Designing a minibinder for an Asgard group inositol 2-dehydrogenase

A tryptophan in a target loop, its broad ring within reach of two binder helices, is the landmark of this site on an inositol 2-dehydrogenase from the Asgard group. Nothing here is measured in a lab: all structures and effects are computed.

Target sequence, possibly one domain of the protein: MKKLNVGVIGTGSWGKNHARVFTEMSNTTLAGVFDLDQKRANEITKLYNTKLYSSIEEMLKDEEVHAITIASPTSTHAKIAKQAIENGKHVLIEKPMTSTVEEAEQIVDLEKSSNVVVSVGFIERFNPIVFRSKRLVERDELGELVLISARRLGPYWPDRLKDVDVIRDVSIHDIDAFRYIVNKEPKSVYARGGKLRHTYLDYAEILLDFGNGVTGFIESNYLTPHKLRKLMLTCEKGIVEADYMSQEYVIEDAEWLRTKKLEWKEPLSAEMHAFAEASLGNAPPVVTSLDGLKALKIAISSIKSVETHQIIDLNF

Starting binder, 68 residues: DIFFELIRIVDDDAEDDDDDDDDDNLFGFSRRTRRRLIRILRRRGYSEEEAEELVKNVQRYMVYRRQV

Structure prediction before any mutation:
Amino acid sequence: MKKLNVGVIGTGSWGKNHARVFTEMSNTTLAGVFDLDQKRANEITKLYNTKLYSSIEEMLKDEEVHAITIASPTSTHAKIAKQAIENGKHVLIEKPMTSTVEEAEQIVDLEKSSNVVVSVGFIERFNPIVFRSKRLVERDELGELVLISARRLGPYWPDRLKDVDVIRDVSIHDIDAFRYIVNKEPKSVYARGGKLRHTYLDYAEILLDFGNGVTGFIESNYLTPHKLRKLMLTCEKGIVEADYMSQEYVIEDAEWLRTKKLEWKEPLSAEMHAFAEASLGNAPPVVTSLDGLKALKIAISSIKSVETHQIIDLNF
Amino acid sequence: DIFFELIRIVDDDAEDDDDDDDDDNLFGFSRRTRRRLIRILRRRGYSEEEAEELVKNVQRYMVYRRQV
Repeated sequence: MKKLNVGVIGTGSWGKNHARVFTEMSNTTLAGVFDLDQKRANEITKLYNTKLYSSIEEMLKDEEVHAITIASPTSTHAKIAKQAIENGKHVLIEKPMTSTVEEAEQIVDLEKSSNVVVSVGFIERFNPIVFRSKRLVERDELGELVLISARRLGPYWPDRLKDVDVIRDVSIHDIDAFRYIVNKEPKSVYARGGKLRHTYLDYAEILLDFGNGVTGFIESNYLTPHKLRKLMLTCEKGIVEADYMSQEYVIEDAEWLRTKKLEWKEPLSAEMHAFAEASLGNAPPVVTSLDGLKALKIAISSIKSVETHQIIDLNF
Repeated sequence: DIFFELIRIVDDDAEDDDDDDDDDNLFGFSRRTRRRLIRILRRRGYSEEEAEELVKNVQRYMVYRRQV
């Protein structure tokens, strides 16, 4: 069977899990890792008996490397992704795709003139509750969708919070999930938010107008004592309340309230499997570079709405 | 549900555990906690292979929960 040889760039707290998954999966091999922190990278190479690359350039010139993933800081995403594409490597870019919309546009354009796959790490598409909700809407199980809403809340952790706002760090997961479930782009956004404890936005409320009476609402913050990750659908014939963490999935209609606990399947494994299958030519990409660009545009427009107190047209 | 029961055990161990070796928590939780979960599952009739796989899945859950 054909396997994808994958290099991992960035082996911090999240990137080391990329390395684990590519080692564990049947359709991939971990080709090696790179990190500016040689100590972190060497821990991973010892753990998985894989190659330690001395530079990104060495990895991208290696003919045995078919693809890479980028889990280094956001500011590094665009340059590394462009280099990967130029060297014929498939690439998965962790969210947010890039620092700027222009950088994301450049990557999308470069991909069009290449034979590589570019994916973006919107992992929540692969949470079982999101997939179940996508199917519920597609199959018209509760009639037409009216409202999709999410709460993505958690504590303020000053040592772990980066130089990034809650919208690009947290809300972007729900922005992508809503686009996926609704299967339409929002036409406009209105957002409120502020800075309570952080030098960047640390709470936000985002209202998305999908047209035809369909609304999205996202509540995100670093203000609550514990993590809360909820998805809710209001449809013509009933409601869904789902929990990303517990996998509880509640469907209520006029006759019944039904509670299920969906089987946990690791979203990271599902994401990387889909990336590998797309890169091997066995399936279409699930989360595309265009998905990354659109989510970033919505996130940045949400920030602009907070700053201006205005509705922002998204022009998709 | 045994899966979420194990998760509660992991959460309780994290609060009560005076483990100073954060390196063992590379992918979710300590080696001590892992061994405890294996023992619990073995006592409940899971084979070694079944217990190992279920504990790995708990580790993957903990990693996901931390990230998102």

That tryptophan is the target's Trp264. The binder meets the site with Phe3 and Phe4 in its first helix, Leu26 and Phe27 in a loop, and the end of its third helix. Each mutant is made from, and compared with, the best design so far, called the template.

Problem: What does R60L/Y61V do in the binder's third helix?

Solution: Predicted binding is greatly reduced. In the template, Arg60 forms a salt bridge with target Glu24, touches Glu266 and lies near the like-charged Arg20. Binder Tyr61 rests against target Met245 and Trp264 and hydrogen-bonds to the Met245 backbone. The mutant cannot be placed reliably on the target, so its contacts are unknown and neither mutation can be singled out.

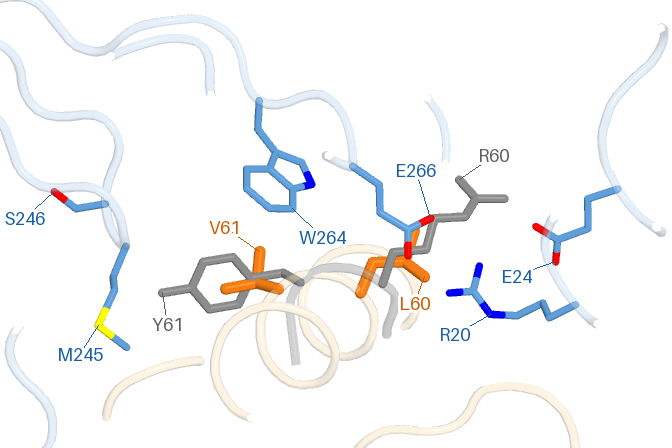
R60L/Y61V near target Arg20, Glu24, Met245 and Trp264, with old side chains gray, new ones orange and target residues blue. Here and below, any dashes link polar atoms that lie close in one sampled model; a bond that most other predictions lack is treated as absent in the text.

Problem: How does Y61F alone compare?

Solution: Predicted binding is essentially unchanged, and the template stays. Binder Phe61 loses the hydrogen bond but still lies against target Met245 and Trp264, while binder Tyr64 also reaches Met245. This suggests that the ring matters more than its hydroxyl.

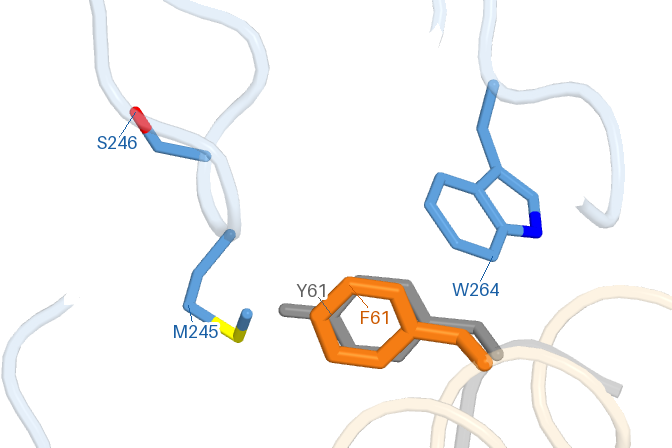
Y61F beside target Met245, Ser246 and Trp264.

Problem: What follows from Q67E, at the end of the third helix?

Solution: The mutation is computed to be favorable, and this mutant becomes the template. Binder Glu67 keeps the glutamine's contact with target Trp14 and adds a salt bridge to Arg160. Binder Val68 gains contacts with target Trp14 and Ile123. Glutamate is about the size of glutamine, so it probably keeps the fit while supplying a complementary charge.

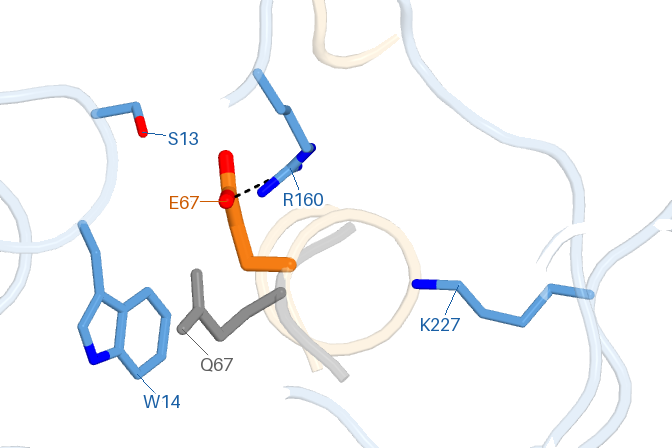
Q67E with target Trp14, Arg160 and Lys227.

Problem: What is the effect of R65K, in the same helix?

Solution: It is predicted to be harmless but brings no gain, so the template keeps arginine. Binder Lys65 retains the backbone hydrogen bond to target Lys227 and loses the contact with Met245, which therefore seems dispensable.

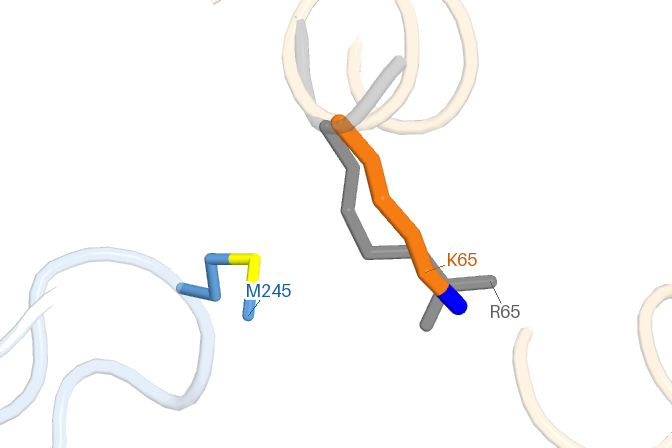
R65K next to target Met245.

Problem: How does I7V/R66D, spanning the first and third helices, fare?

Solution: Predicted affinity falls, and the pair is dropped. Binder position 7 has no lasting target contact as either residue, and Asp66 keeps the backbone hydrogen bond that Arg66 makes to target Lys227. Binder Val68 loses its contact with target Glu124, but the contacts do not reveal which mutation is responsible.

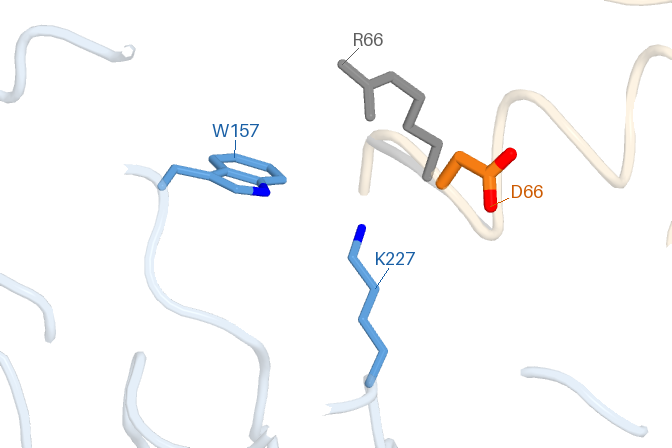
R66D near target Trp157 and Lys227.

Problem: What happens with R60V/R65I?

Solution: This pair is computed to be strongly unfavorable and is not kept. Binder Val60 still touches target Glu266 but gives up the Glu24 salt bridge, which binder Lys56 takes over. Ile65 keeps the arginine's contacts and adds a backbone hydrogen bond to target Arg229. Binder Tyr64 also bonds to Arg229, while Val68 loses its bond there. Both new side chains are beta-branched, a shape helices tend to disfavor, so a disturbed helix is one possible cause.

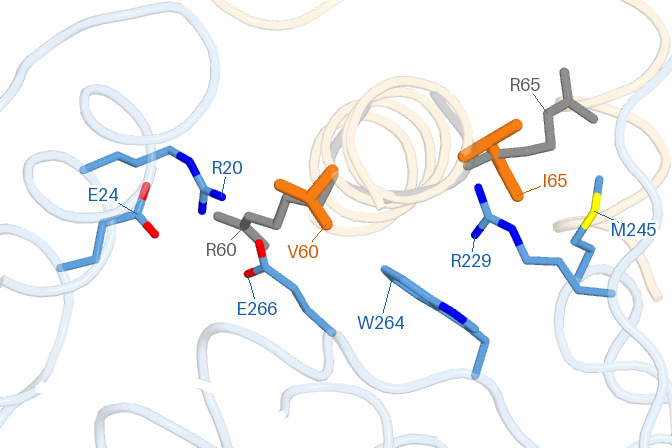
R60V/R65I with target Glu24, Arg229, Met245 and Glu266.

Problem: What about N57W/E67Y, two aromatic residues in the third helix?

Solution: They are expected to reduce affinity sharply, and the template stands. Binder Trp57 settles against target Trp264, which Asn57 only grazes, and binder Arg60 reaches that ring too. Tyr67 keeps touching target Trp14, reaches Ile123 and hydrogen-bonds to Glu94, but the Arg160 salt bridge is gone. Binder Val68 loses target Trp14 and Ile123, perhaps crowded out by the tyrosine, though either mutation could contribute to the decline.

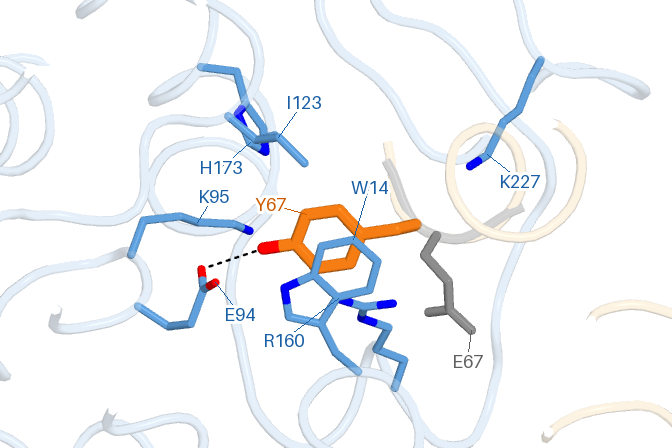
E67Y among target Trp14, Glu94, Ile123 and Arg160.

Problem: What comes of R60E/E67Q?

Solution: Predicted binding is reduced, so neither is carried forward. Binder Glu60 pairs with target Arg20 but sits near the like-charged Glu24 and Glu266. Binder Lys56 bridges to target Glu24 while approaching Arg20. With both charges present, this patch seems to offer either sign a repulsion along with a partner. Binder Gln67 keeps target Trp14 but loses the Arg160 salt bridge; since this undoes the earlier gain, it may account for the fall by itself.

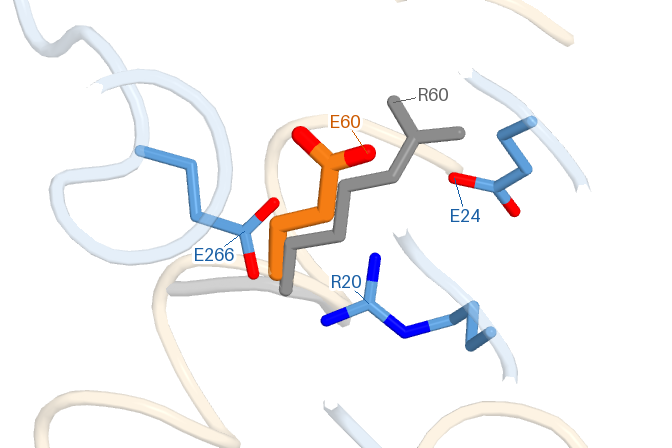
R60E facing target Arg20, Glu24 and Glu266.

Problem: How does the design respond to Y64L, in the third helix?

Solution: The mutation is predicted to be harmful and is set aside. Binder Tyr64 hydrogen-bonds to target Glu124 and Asn127 and lies against Glu124, Trp264 and Pro267. Of these, Leu64 keeps only Pro267, though it picks up Trp14, and binder Arg60 comes against target Arg20. Leucine is shorter and has no polar tip, so it probably cannot serve both the polar and nonpolar parts of this pocket.

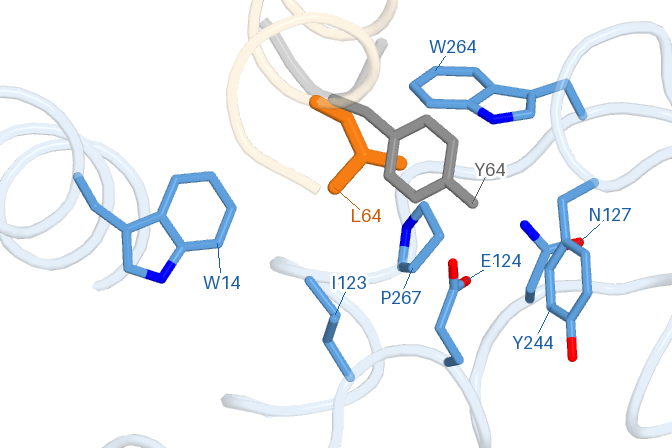
Y64L with target Trp14, Glu124, Asn127, Trp264 and Pro267.

Problem: What does E67A do?

Solution: Predicted affinity falls, and glutamate stays. Binder Ala67 still touches target Trp14, as Val63 now does, but cannot pair with Arg160. Binder Val68 also loses target Trp14 and Ile123. As with glutamine here, the result suggests that touching Trp14 provides only part of what glutamate offers.

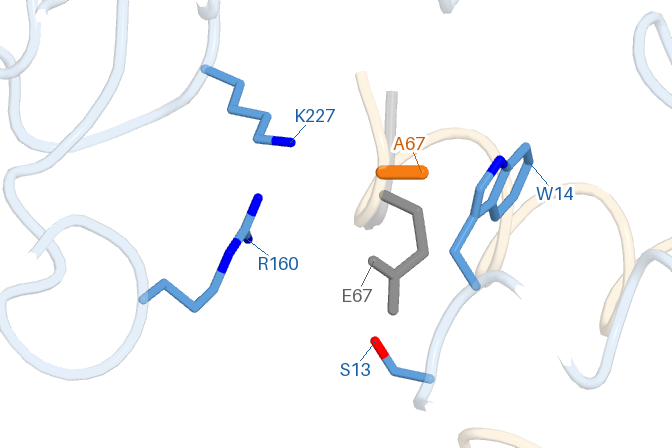
E67A near target Trp14 and Arg160.

Problem: What is the result of Y61R/V68R, in the third helix and at the binder's tip?

Solution: Predicted binding is severely reduced, leaving the template in place. Binder Arg61 hydrogen-bonds to the backbones of target Met245 and Ser246 and touches Ser246 and Trp264, but no longer rests against Met245. Binder Arg68 keeps target Trp14, Ile123 and the backbone bond to Arg229, yet loses Glu124 and comes near the positive Lys95. The missing ring, the repulsion or both may be to blame.

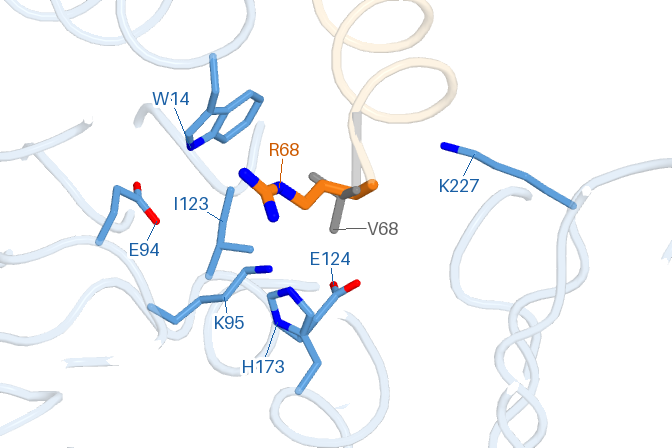
V68R among target Trp14, Lys95, Ile123 and Glu124.

Problem: How does F4W/R60A, in the first and third helices, compare?

Solution: The pair is expected to enhance affinity, and this mutant becomes the template. Binder Trp4 meets the same target residues as Phe4, namely Ser246, Gln247 and Lys261, and its larger ring may cover them better. Binder Ala60 keeps target Glu266 and sheds both the Glu24 salt bridge and the repulsion from Arg20. Alanine also suits a helix. Binder Leu26 gains target Glu43. Neither mutation is tested alone, so the credit stays with the pair.

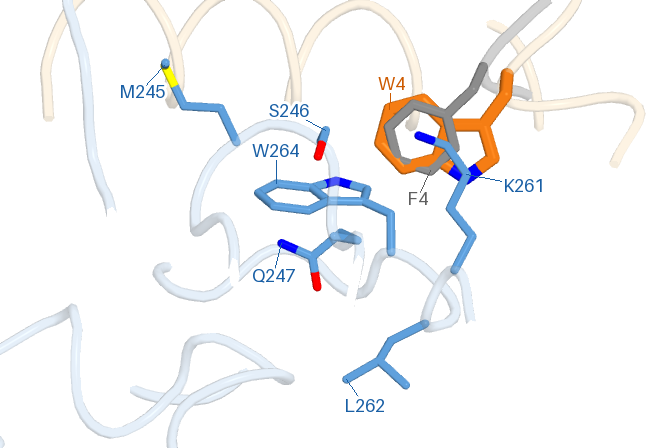
F4W against target Ser246, Gln247 and Lys261.

Problem: What follows from W4L/E67S?

Solution: Predicted affinity falls steeply, and both are discarded. Binder Leu4 reaches only target Lys261, losing Ser246 and Gln247. Binder Ser67 keeps target Trp14 but lacks the link to Arg160, which in this template is a backbone hydrogen bond. Binder Leu26 loses target Glu43. Both smaller side chains give up contacts, and their shares of the loss cannot be separated.

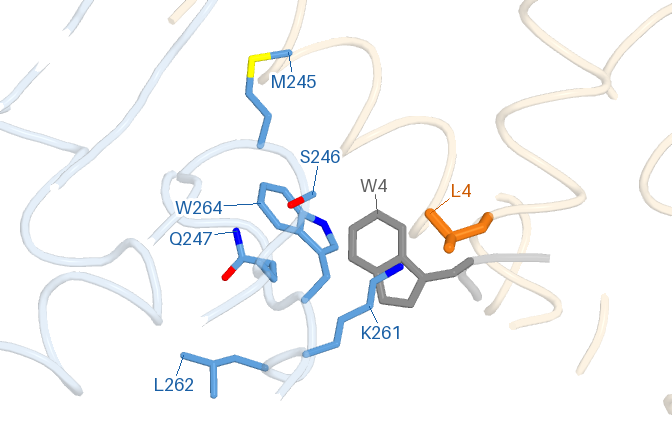
W4L with target Ser246, Gln247 and Lys261.

Problem: What does D22P/K56R, in a binder loop and the third helix, do?

Solution: It is computed to be unfavorable, and the template is retained. Binder position 22 makes no persistent target contact before or after, and Arg56, like Lys56, only brushes target Glu24. Binder Leu26 shifts from target Glu43 to rest against Lys16. Proline may reshape the loop, but the contacts give no clear explanation.

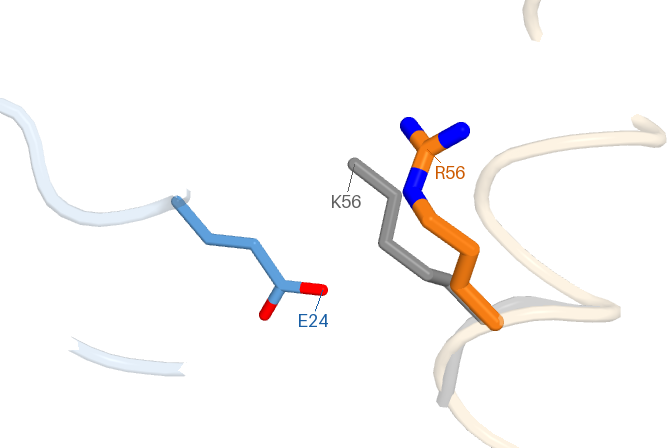
K56R near target Glu24.

The best design overall carries F4W/R60A/Q67E. Its predicted binding is greatly improved over the start, and its interface is modelled with confidence.

Final sequence: DIFWELIRIVDDDAEDDDDDDDDDNLFGFSRRTRRRLIRILRRRGYSEEEAEELVKNVQAYMVYRREV

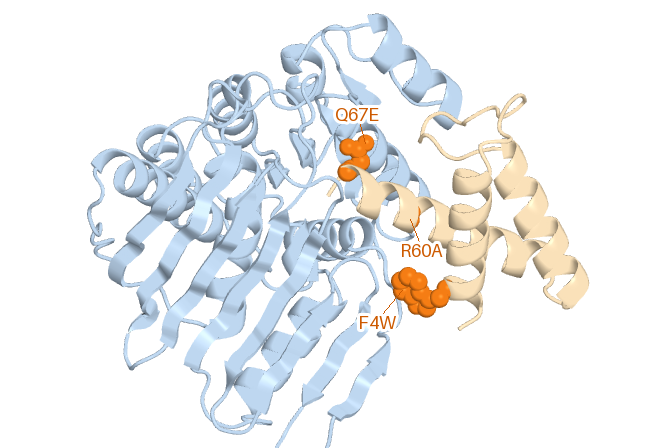
The final complex, with the target pale blue, the binder pale orange and the side chains that differ from the start as orange spheres.

The predictions favor aromatic binder residues around the target's Trp264 loop. Position 61 takes tyrosine or phenylalanine against target Met245 and Trp264, while position 64 prefers tyrosine, which also bonds to Glu124 and Asn127, over leucine. Tryptophan at position 4, over target Ser246, Gln247 and Lys261, is favored together with alanine at 60. Binder Phe3 on target Trp264, and Leu26 and Phe27 near target Lys16, also carry the modelled interface but are never varied.

At the binder's end, the predictions favor glutamate at 67, by target Trp14 and Arg160, with Val68 against Trp14, Ile123 and Glu124. Position 65 accepts arginine or lysine. They argue against leucine at 64 and against giving up Glu67. On the weaker evidence of paired mutations, they also discourage losing the rings at 4 and 61, beta-branched residues at 60 and 65, and a positive charge at 68 near target Lys95.